# Editing a minibinder against a bacterial 2Fe-2S ferredoxin-type domain

An exposed methionine on a β-strand marked the site, its flexible, nonpolar side chain met by the first and third helices of an 83-residue minibinder. It belonged to a bacterial 2Fe-2S ferredoxin-type domain-containing protein, possibly represented here by a single domain. All structures and effects on binding were computed, not measured.

Target sequence: MELAKKWIKVTVNGEPRELLIKPNITLLDLLRNHLGLTGAKMACISNSCGACTVILDGMAVKSCSVLAVQAEGSEVLTVEGLAEGDKLHPLQQAFIDHAAFQCGFCTPGKLMSAKALLDENPQPTEEELRRDMEGNLCRCTGYKKYIEAIMDVAQHPAKYSAKEG

Starting binder sequence: PSVFDFDIRKVSGFEGTMRIIEAAVFLKLVEGDPALADRVMRHAMRQIARMSESRERRLLRRRARKDARLFGFMDIFNEVLGQ

Computed backbone of the complex, before any changes:
């Protein structure tokens, strides 16, 4: 049977959106296929890899495991919204400086998890960071380089805040 | 047929509890099974209630409250998490 569509209101990357959607679509599907925001990736079907990670109301979530209707009245941040104009986010710059990526598939999810983490805990220990990042496994780069990049941002906020001033 | 092929009794932690909440909403809105949706949502909320105070517990409680308001689980929320 055809599912009745529902109107939702969601703010994505600071822009209010009203969308008529079927209640069975995921937040990932909404972002990629209805809004054209393809930074979040589907890498697995078991919710284990974290490539789909976005920030929902300040909380890092795997968007493949959130229904779009659950985002009603919420604010969503994707990797496309992390930079402000031409100015890269400190985490984006630190990932570049530390060569913390080899392909772009996993990097959006790692950036979003790191942002949510640092927004809540600005000075994490390395052990706290490793534990909080377990949901974003990556075989391309190895965990050491992105942990170093995130720690660098946390420990040296002035180093990254003046970029593209 | 279930869209979520996982054992909710074996799923825990932040991500696991989020998936149980999603499943309850799906059961209610897509499968049309409010009795099962209520049982699944109650399970998620009891998992939250048993967590130690933490950032994760606070975020999960906030999510559960919002979904309870949006999708009609507020009686369960008030019973299990309403303090």
């Amino acid at each position: 049977m055809e599912l009745a569509k529902k109107w939702i209101k969601v703010t994505v990357n600071g822009e209010p959106r009203e969308l008529l959607i079927k209640p069975n679509i995921t937040l990932l599907d909404l972002l990629r296929n209805h809004l054209g925001l393809t930074g979040a990736k589907m890498a697995c079907i078991s919710n284990s890899c974290g490539a789909c990670t976005v920030i929902l109301d300040g909380m890092a979530v795997k968007s493949c495991s959130v229904l779009a209707v659950q985002a009603e009245g919420s604010e969503v941040l994707t990797v496309e919204g992390l930079a402000e104009g031409d100015k890269l986010h400190p985490l984006q710059q630190a990932f570049i400086d530390h060569a913390a990526f080899q392909c772009g598939f996993c990097t959006p999810g790692k950036l979003m998890s790191a942002k949510a983490l640092l927004d809540e805990n600005p000075q994490p220990t390395e052990e706290e960071l490793r534990r909080d990042m377990e949901g974003n496994l990556c075989r391309c780069t190895g965990y050491k380089k992105y942990i170093e990049a995130i720690m660098d941002v946390a420990q040296h906020p002035a180093k990254y805040s003046a970029k593209e001033g | 047929p279930s869209v979520f092929d996982f054992d909710i009794r074996k799923v825990s932690g932040f991500e696991g509890t989020m998936r149980i909440i999603e499943a309850a909403v799906f059961l209610k809105l897509v499968e049309g099974d409010p009795a099962l949706a209520d049982r699944v949502m109650r399970h998620a909320m009891r998992q939250i209630a048993r967590m130690s105070e933490s950032r994760e517990r606070r975020l999960l409680r906030r999510r559960a409250r919002k979904d309870a308001r949006l999708f009609g689980f507020m009686d369960i929320f008030n019973e299990v998490l309403g303090q």

The binder's first helix ran from target Met59 and Lys62, across the Ser65–Leu67 loop, to Pro23 and Asn24. Its third helix reached target Asp57, Met59, Val69, Gln70, Glu72–Ser74 and Glu120. Each candidate was made from, and compared with, the best design so far, called the working design.

## p.Glu22Leu/p.Phe71Ile

This pair appeared highly detrimental to predicted binding. Binder Glu22 in helix 1 had rested on target Ser65, Val66 and Leu67, and binder Phe71 in helix 3 on target Val69 and Gln70. The candidate could not be placed reliably, and the cost of losing the charge could not be separated from that of losing the ring.

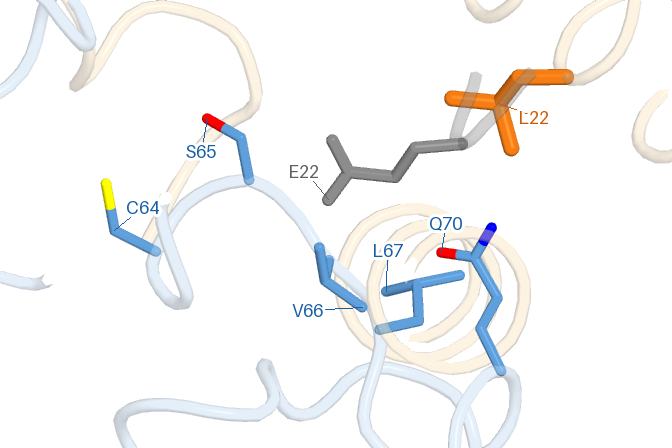
p.Glu22Leu overlaid on the earlier pose, with the old side chain gray, the new one orange, and target residues including Ser65, Val66 and Leu67 blue. Dashes in these pictures mark polar contacts in a single prediction; only those that persist from model to model count as bonds in the text.

## p.Phe14Tyr/p.Val30Thr

With these helix 1 edits, binding was expected to fall sharply. Binder Phe14 had touched target Met59, and binder Val30 had met target Leu3, Pro23 and Asn24. Both edits brought hydroxyls to largely nonpolar contacts, a possible penalty, but no dependable complex emerged to implicate either.

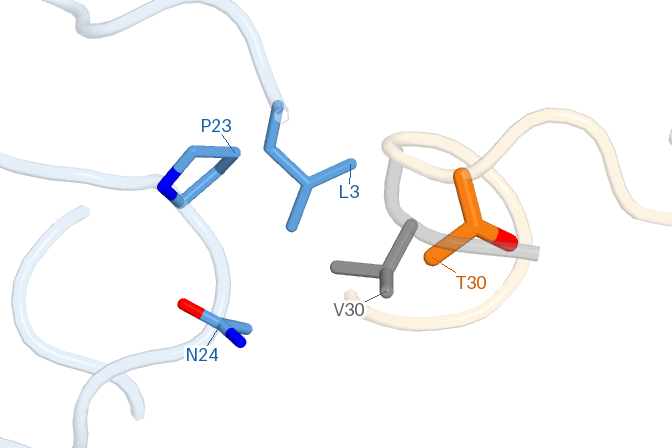
p.Val30Thr overlaid on the earlier pose beside target Leu3, Pro23 and Asn24.

## p.Glu22Asn/p.Val30Ala

This candidate performed far worse than the working design in prediction. It shortened the binder side chains facing the target's Ser65–Leu67 loop and Pro23 patch. Either edit may have reduced surface coverage, though the new contacts were too uncertain to read.

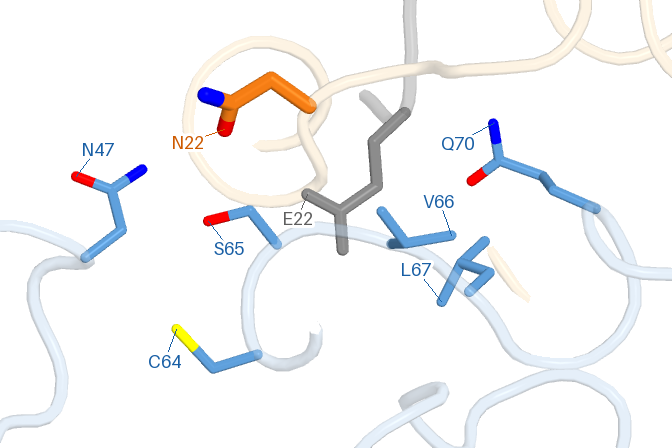
p.Glu22Asn beside target Ser65, Val66, Leu67 and Gln70.

## p.Ile48Val/p.Leu59Tyr

These edits appeared strongly beneficial to modelled binding. In helix 3, binder Leu59 had touched only target Met59. Tyrosine kept that contact, reached target Asp57 and Val61, and hydrogen-bonded to the backbone of target Leu56. Binder Phe14 also gained target Val61, while binder Arg55 replaced Arg63 against target Met59.

Binder position 48, in helix 2, had no lasting target contact before or after. The tyrosine's broad ring and anchoring hydroxyl were therefore the likelier cause, although the edits were not separated. Both entered the working design.

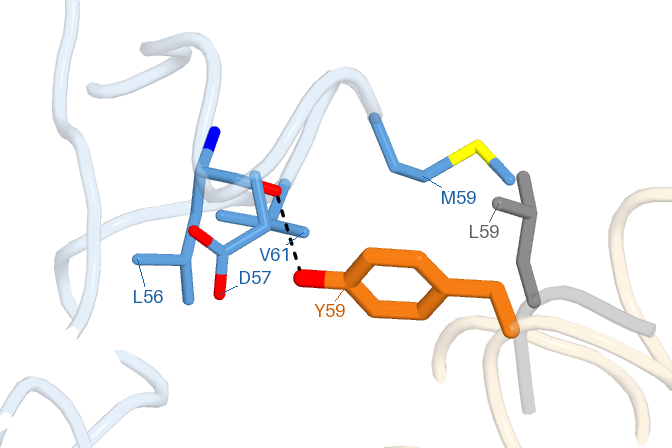
p.Leu59Tyr beside target Leu56, Asp57, Met59 and Val61.

## p.Leu29Pro

With this edit, binding was expected to decrease. Binder Leu29 in helix 1 had leaned on target Lys6 and Pro23, and proline kept neither contact. Lacking a backbone amide hydrogen, proline may also have disturbed the helix.

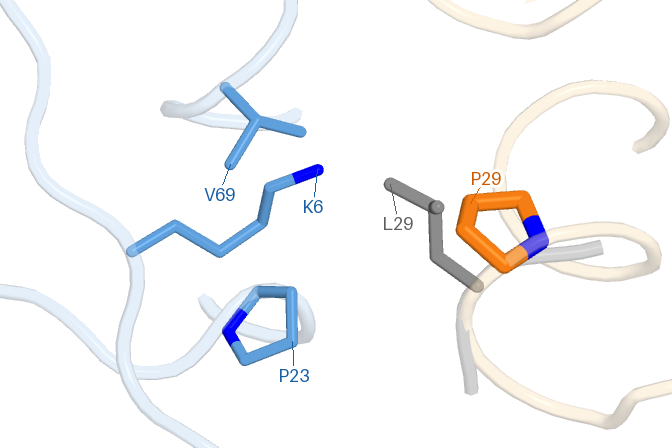
p.Leu29Pro near target Lys6, Pro23 and Val69.

## p.Ile21Val/p.Glu22Asp

The pair was predicted to perform much worse than the working design. Binder Ile21 had only grazed target Gln70, while binder Glu22 lay along the target's Ser65–Leu67 loop. Each edit removed just one carbon, yet no trustworthy binding arrangement remained, and the contacts did not explain so large a loss.

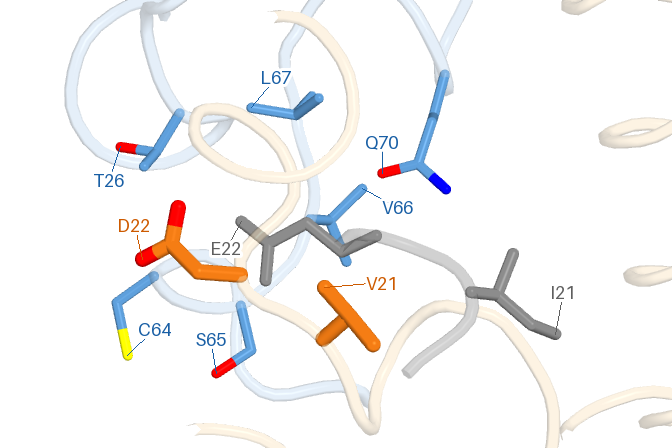
p.Ile21Val/p.Glu22Asp overlaid on the earlier pose near target Ser65, Leu67 and Gln70.

## p.Lys66Asp/p.Leu70Ile

These helix 3 edits appeared very damaging to computed binding. Binder Lys66 had hydrogen-bonded to target Ser74 and the backbone of Glu72, and binder Leu70 had rested against that glutamate. Neither replacement held a contact. Binder Phe71 also lost target Gln70, although binder Glu56 gained target Met59. Aspartate's short side chain cannot donate lysine's hydrogen bonds, a plausible cause, but isoleucine's different branching may have contributed.

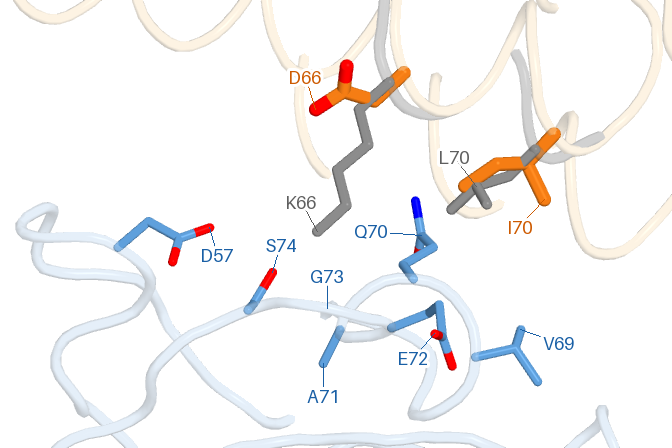
p.Lys66Asp/p.Leu70Ile near target Asp57, Glu72 and Ser74.

## p.Phe14His

Binding was expected to drop steeply with this edit. Binder Phe14 had covered target Met59 and Val61, whereas histidine merely brushed target Ala60. A salt bridge gained between binder Arg63 and target Asp57 did not compensate. The smaller, more polar ring probably suited this hydrophobic strand poorly.

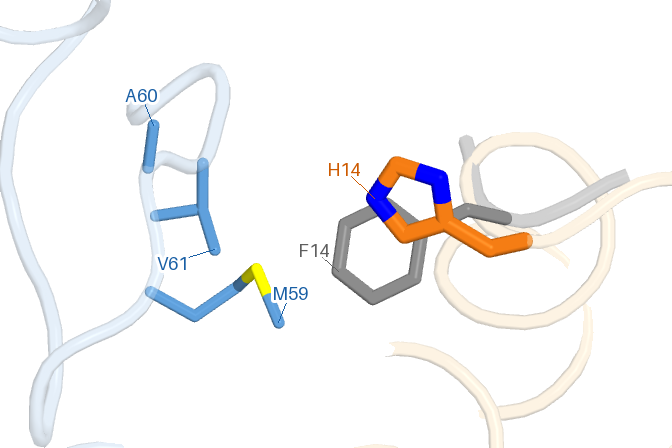
p.Phe14His beside target Met59, Ala60 and Val61.

## p.Glu22Ser

This candidate performed better than the working design in prediction. Binder Glu22 had lain against the target's Ser65–Leu67 loop without hydrogen-bonding to it. Serine bonded to the backbone of target Ser65 and to Gln70. Binder Phe4, in a loop, settled onto target Ser65 and Leu67, while binder Val25 lost target Gln70. The small hydroxyl side chain seemed to satisfy polar partners while leaving room for the phenylalanine. The edit was carried forward.

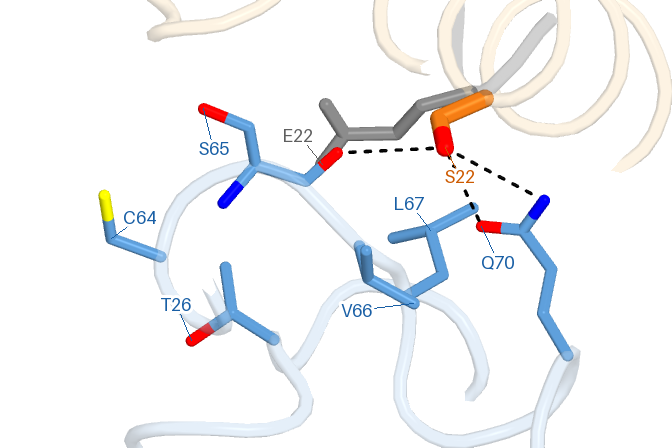
p.Glu22Ser beside target Ser65, Leu67 and Gln70.

## p.Glu15Asp/p.Phe26Tyr

These helix 1 edits appeared inconsequential for predicted binding. Binder Asp15 kept the contact with target Lys62, adding a salt bridge to it and a hydrogen bond from its own backbone to target Asn47. Binder Tyr26 met target Asn24 and Leu67 as phenylalanine had, and binder Phe4 gained target Thr26. The added contacts brought no evident advantage, and the pair was not kept.

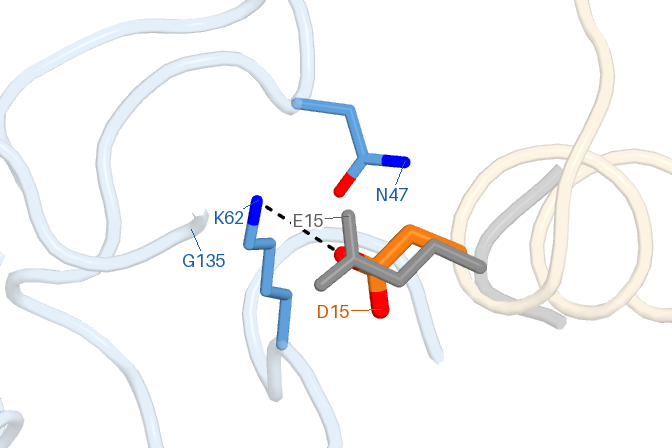
p.Glu15Asp near target Asn47, Lys62 and Gly135.

## p.Ile76Leu

Binding was expected to stay level with the working design. Binder position 76, in helix 4, made no persistent target contact with either side chain, and the fold presumably tolerated both isomers. Isoleucine was retained.

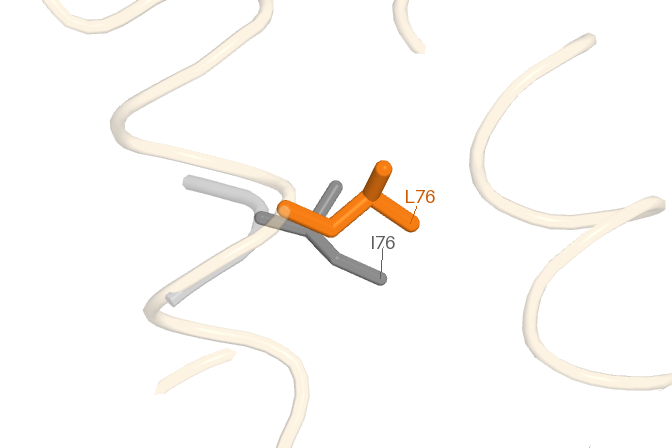
p.Ile76Leu, with no target residue close enough to draw.

## p.Pro1Gln

The modelled candidate performed on par with the working design. Neither proline nor glutamine at the binder's N-terminus engaged the target consistently, which probably explained the indifference. Proline stayed.

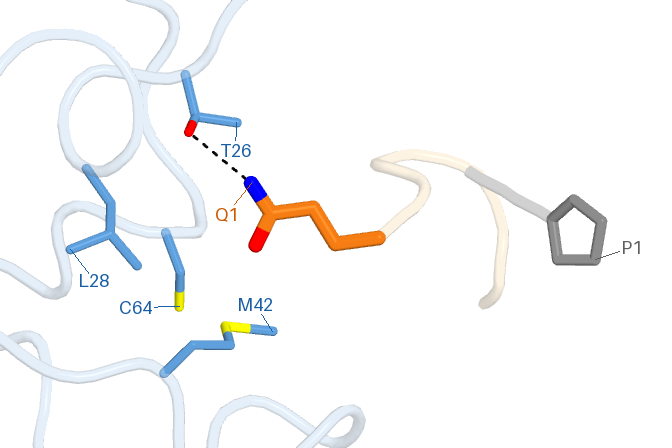
p.Pro1Gln near target Thr26, Leu28, Met42 and Cys64, with the old binder overlaid on the new pose.

## p.Glu15Asp/p.Val48Thr

This pair appeared severely detrimental to predicted binding, leaving no credible complex. Binder Glu15 had touched target Lys62, while binder Val48 lay outside the interface. Since Asp15 had been tolerated in another pairing, suspicion fell on the polar threonine, which might have unsettled the binder's own core. Neither edit was tested alone.

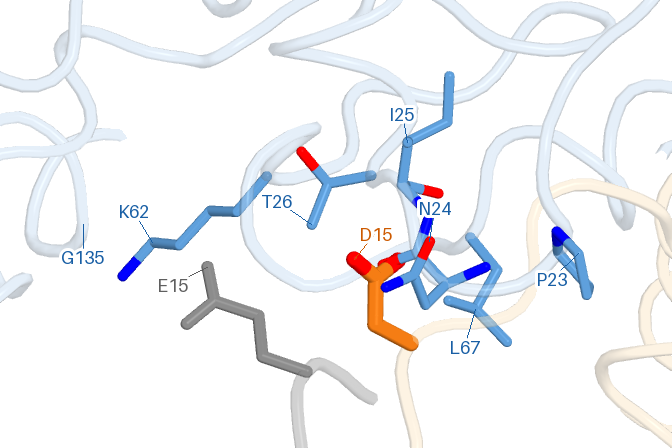
p.Glu15Asp overlaid on the earlier pose, with target residues including Lys62 and Gly135.

## p.Arg55Tyr/p.Phe71His

With these helix 3 edits, binding was expected to decrease greatly. Binder Arg55 had spanned target Met59 and Glu120, and binder Phe71 had covered target Val69 and Gln70. Losing arginine's reach and charge, or phenylalanine's hydrophobic face, could have been responsible, but the candidate's placement was too uncertain to tell.

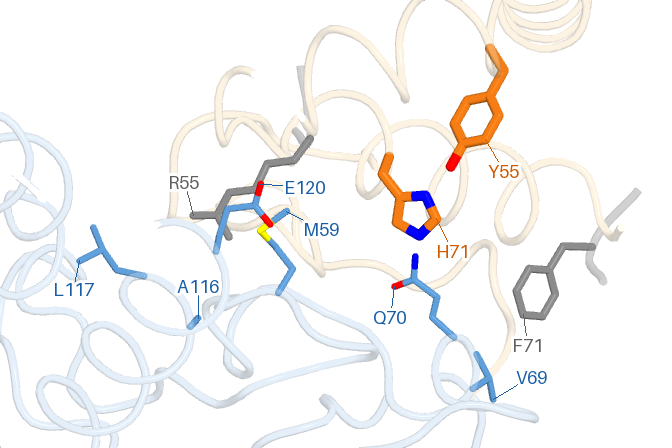
p.Arg55Tyr/p.Phe71His overlaid on the earlier pose near target Met59, Val69, Gln70 and Glu120.

## p.Tyr59His

This candidate was computed to perform far worse than the working design and found no well-defined position on the target. Binder Tyr59 had bonded to the backbone of target Leu56 while lying against Asp57 and Met59. Histidine was probably too short for that bond and too polar to supply the hydrophobic contact that leucine once had.

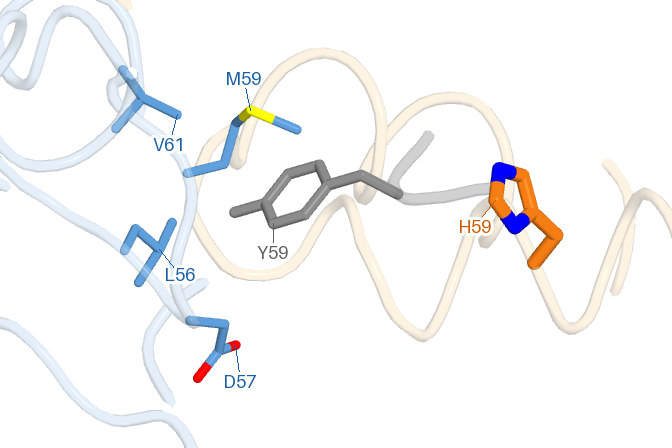
p.Tyr59His overlaid on the earlier pose beside target Leu56, Asp57 and Met59.

## p.Ser22His

This edit appeared detrimental to modelled binding. Histidine kept serine's bond to the backbone of target Ser65 and spread over Ser65–Leu67, but lost the bond to target Gln70. Binder Phe4 left the target loop, suggesting crowding by the larger side chain. Binder Val25 regained target Gln70, while binder Arg63 traded its packing there for a salt bridge with target Asp57.

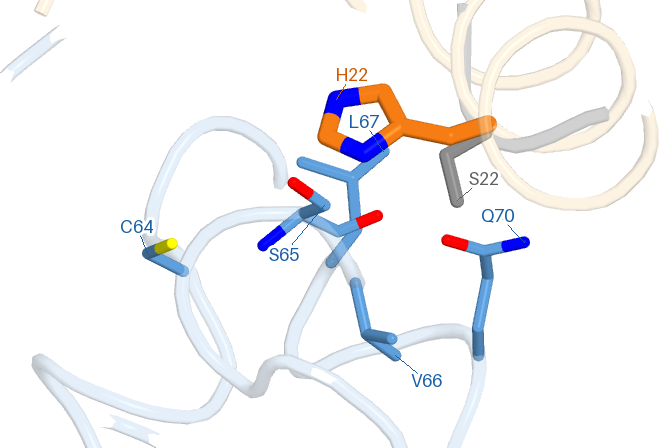
p.Ser22His beside target Ser65, Val66, Leu67 and Gln70.

## p.Arg63Tyr

With this helix 3 edit, binding was expected to weaken sharply. Binder Arg63 had lain against target Gln70 and hydrogen-bonded to its backbone. A rigid ring probably could not follow the flexible arginine's path, although no reliable complex was available to confirm this.

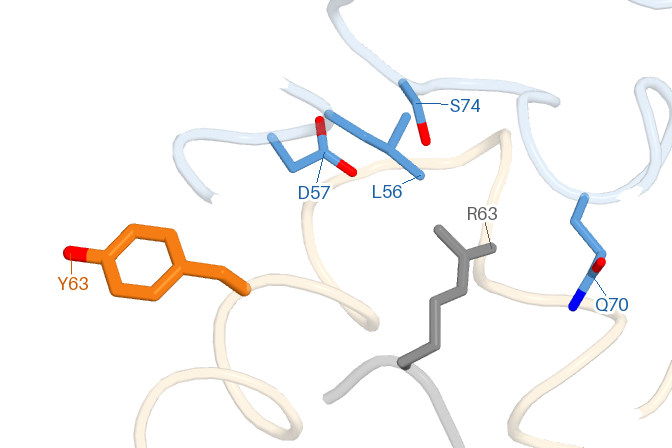
p.Arg63Tyr overlaid on the earlier pose near target Asp57, Gln70 and Ser74.

## p.Arg55Leu

In prediction, this candidate performed much worse than the working design, with its binding arrangement unresolved. Binder Arg55 had touched both the nonpolar Met59 and the acidic Glu120 of the target. Leucine, like the earlier tyrosine, lacked the flexible reach and positive tip that seemed to suit this mixed surface.

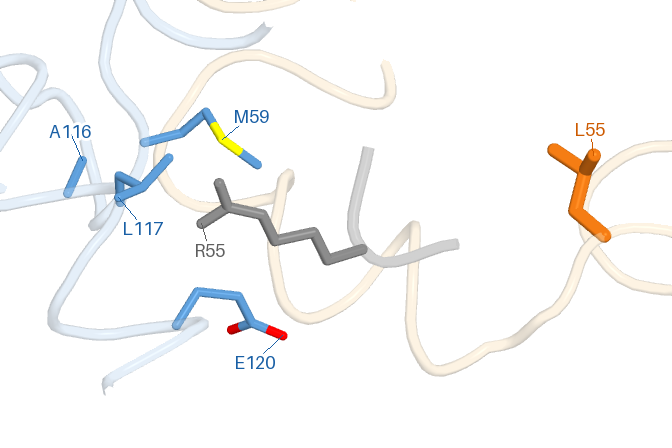
p.Arg55Leu overlaid on the earlier pose near target Met59, Ala116 and Glu120.

## The final design and what the target favored

The best design carried p.Glu22Ser/p.Ile48Val/p.Leu59Tyr. It was predicted to bind far better than the starting design, through a confidently modelled interface.

Final binder sequence: PSVFDFDIRKVSGFEGTMRIISAAVFLKLVEGDPALADRVMRHAMRQVARMSESRERRYLRRRARKDARLFGFMDIFNEVLGQ

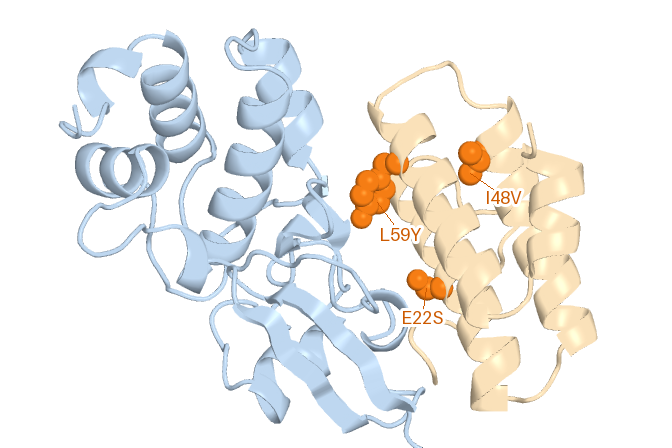
The final complex, with the target pale blue, the binder pale orange and the side chains changed from the start as orange spheres.

Around target Met59, the predictions favored a hydrophobic ring at binder position 14, arginine at 55, and a tyrosine at 59 able to reach the target backbone. At the target's Ser65–Leu67 loop, they favored a small, hydrogen-bonding serine at binder position 22, with binder Phe4 alongside. Along target Gln70–Ser74, long donors at binder positions 63 and 66 seemed preferable, and near target Pro23, nonpolar binder Leu29 and Val30. The evidence for binder Val30 and Lys66, as for Leu70 and Phe71, came only from paired edits.

The predictions argued against histidine at binder positions 14, 22 and 59, proline at 29, leucine at 55 and tyrosine at 63, and more tentatively against a polar side chain at 48.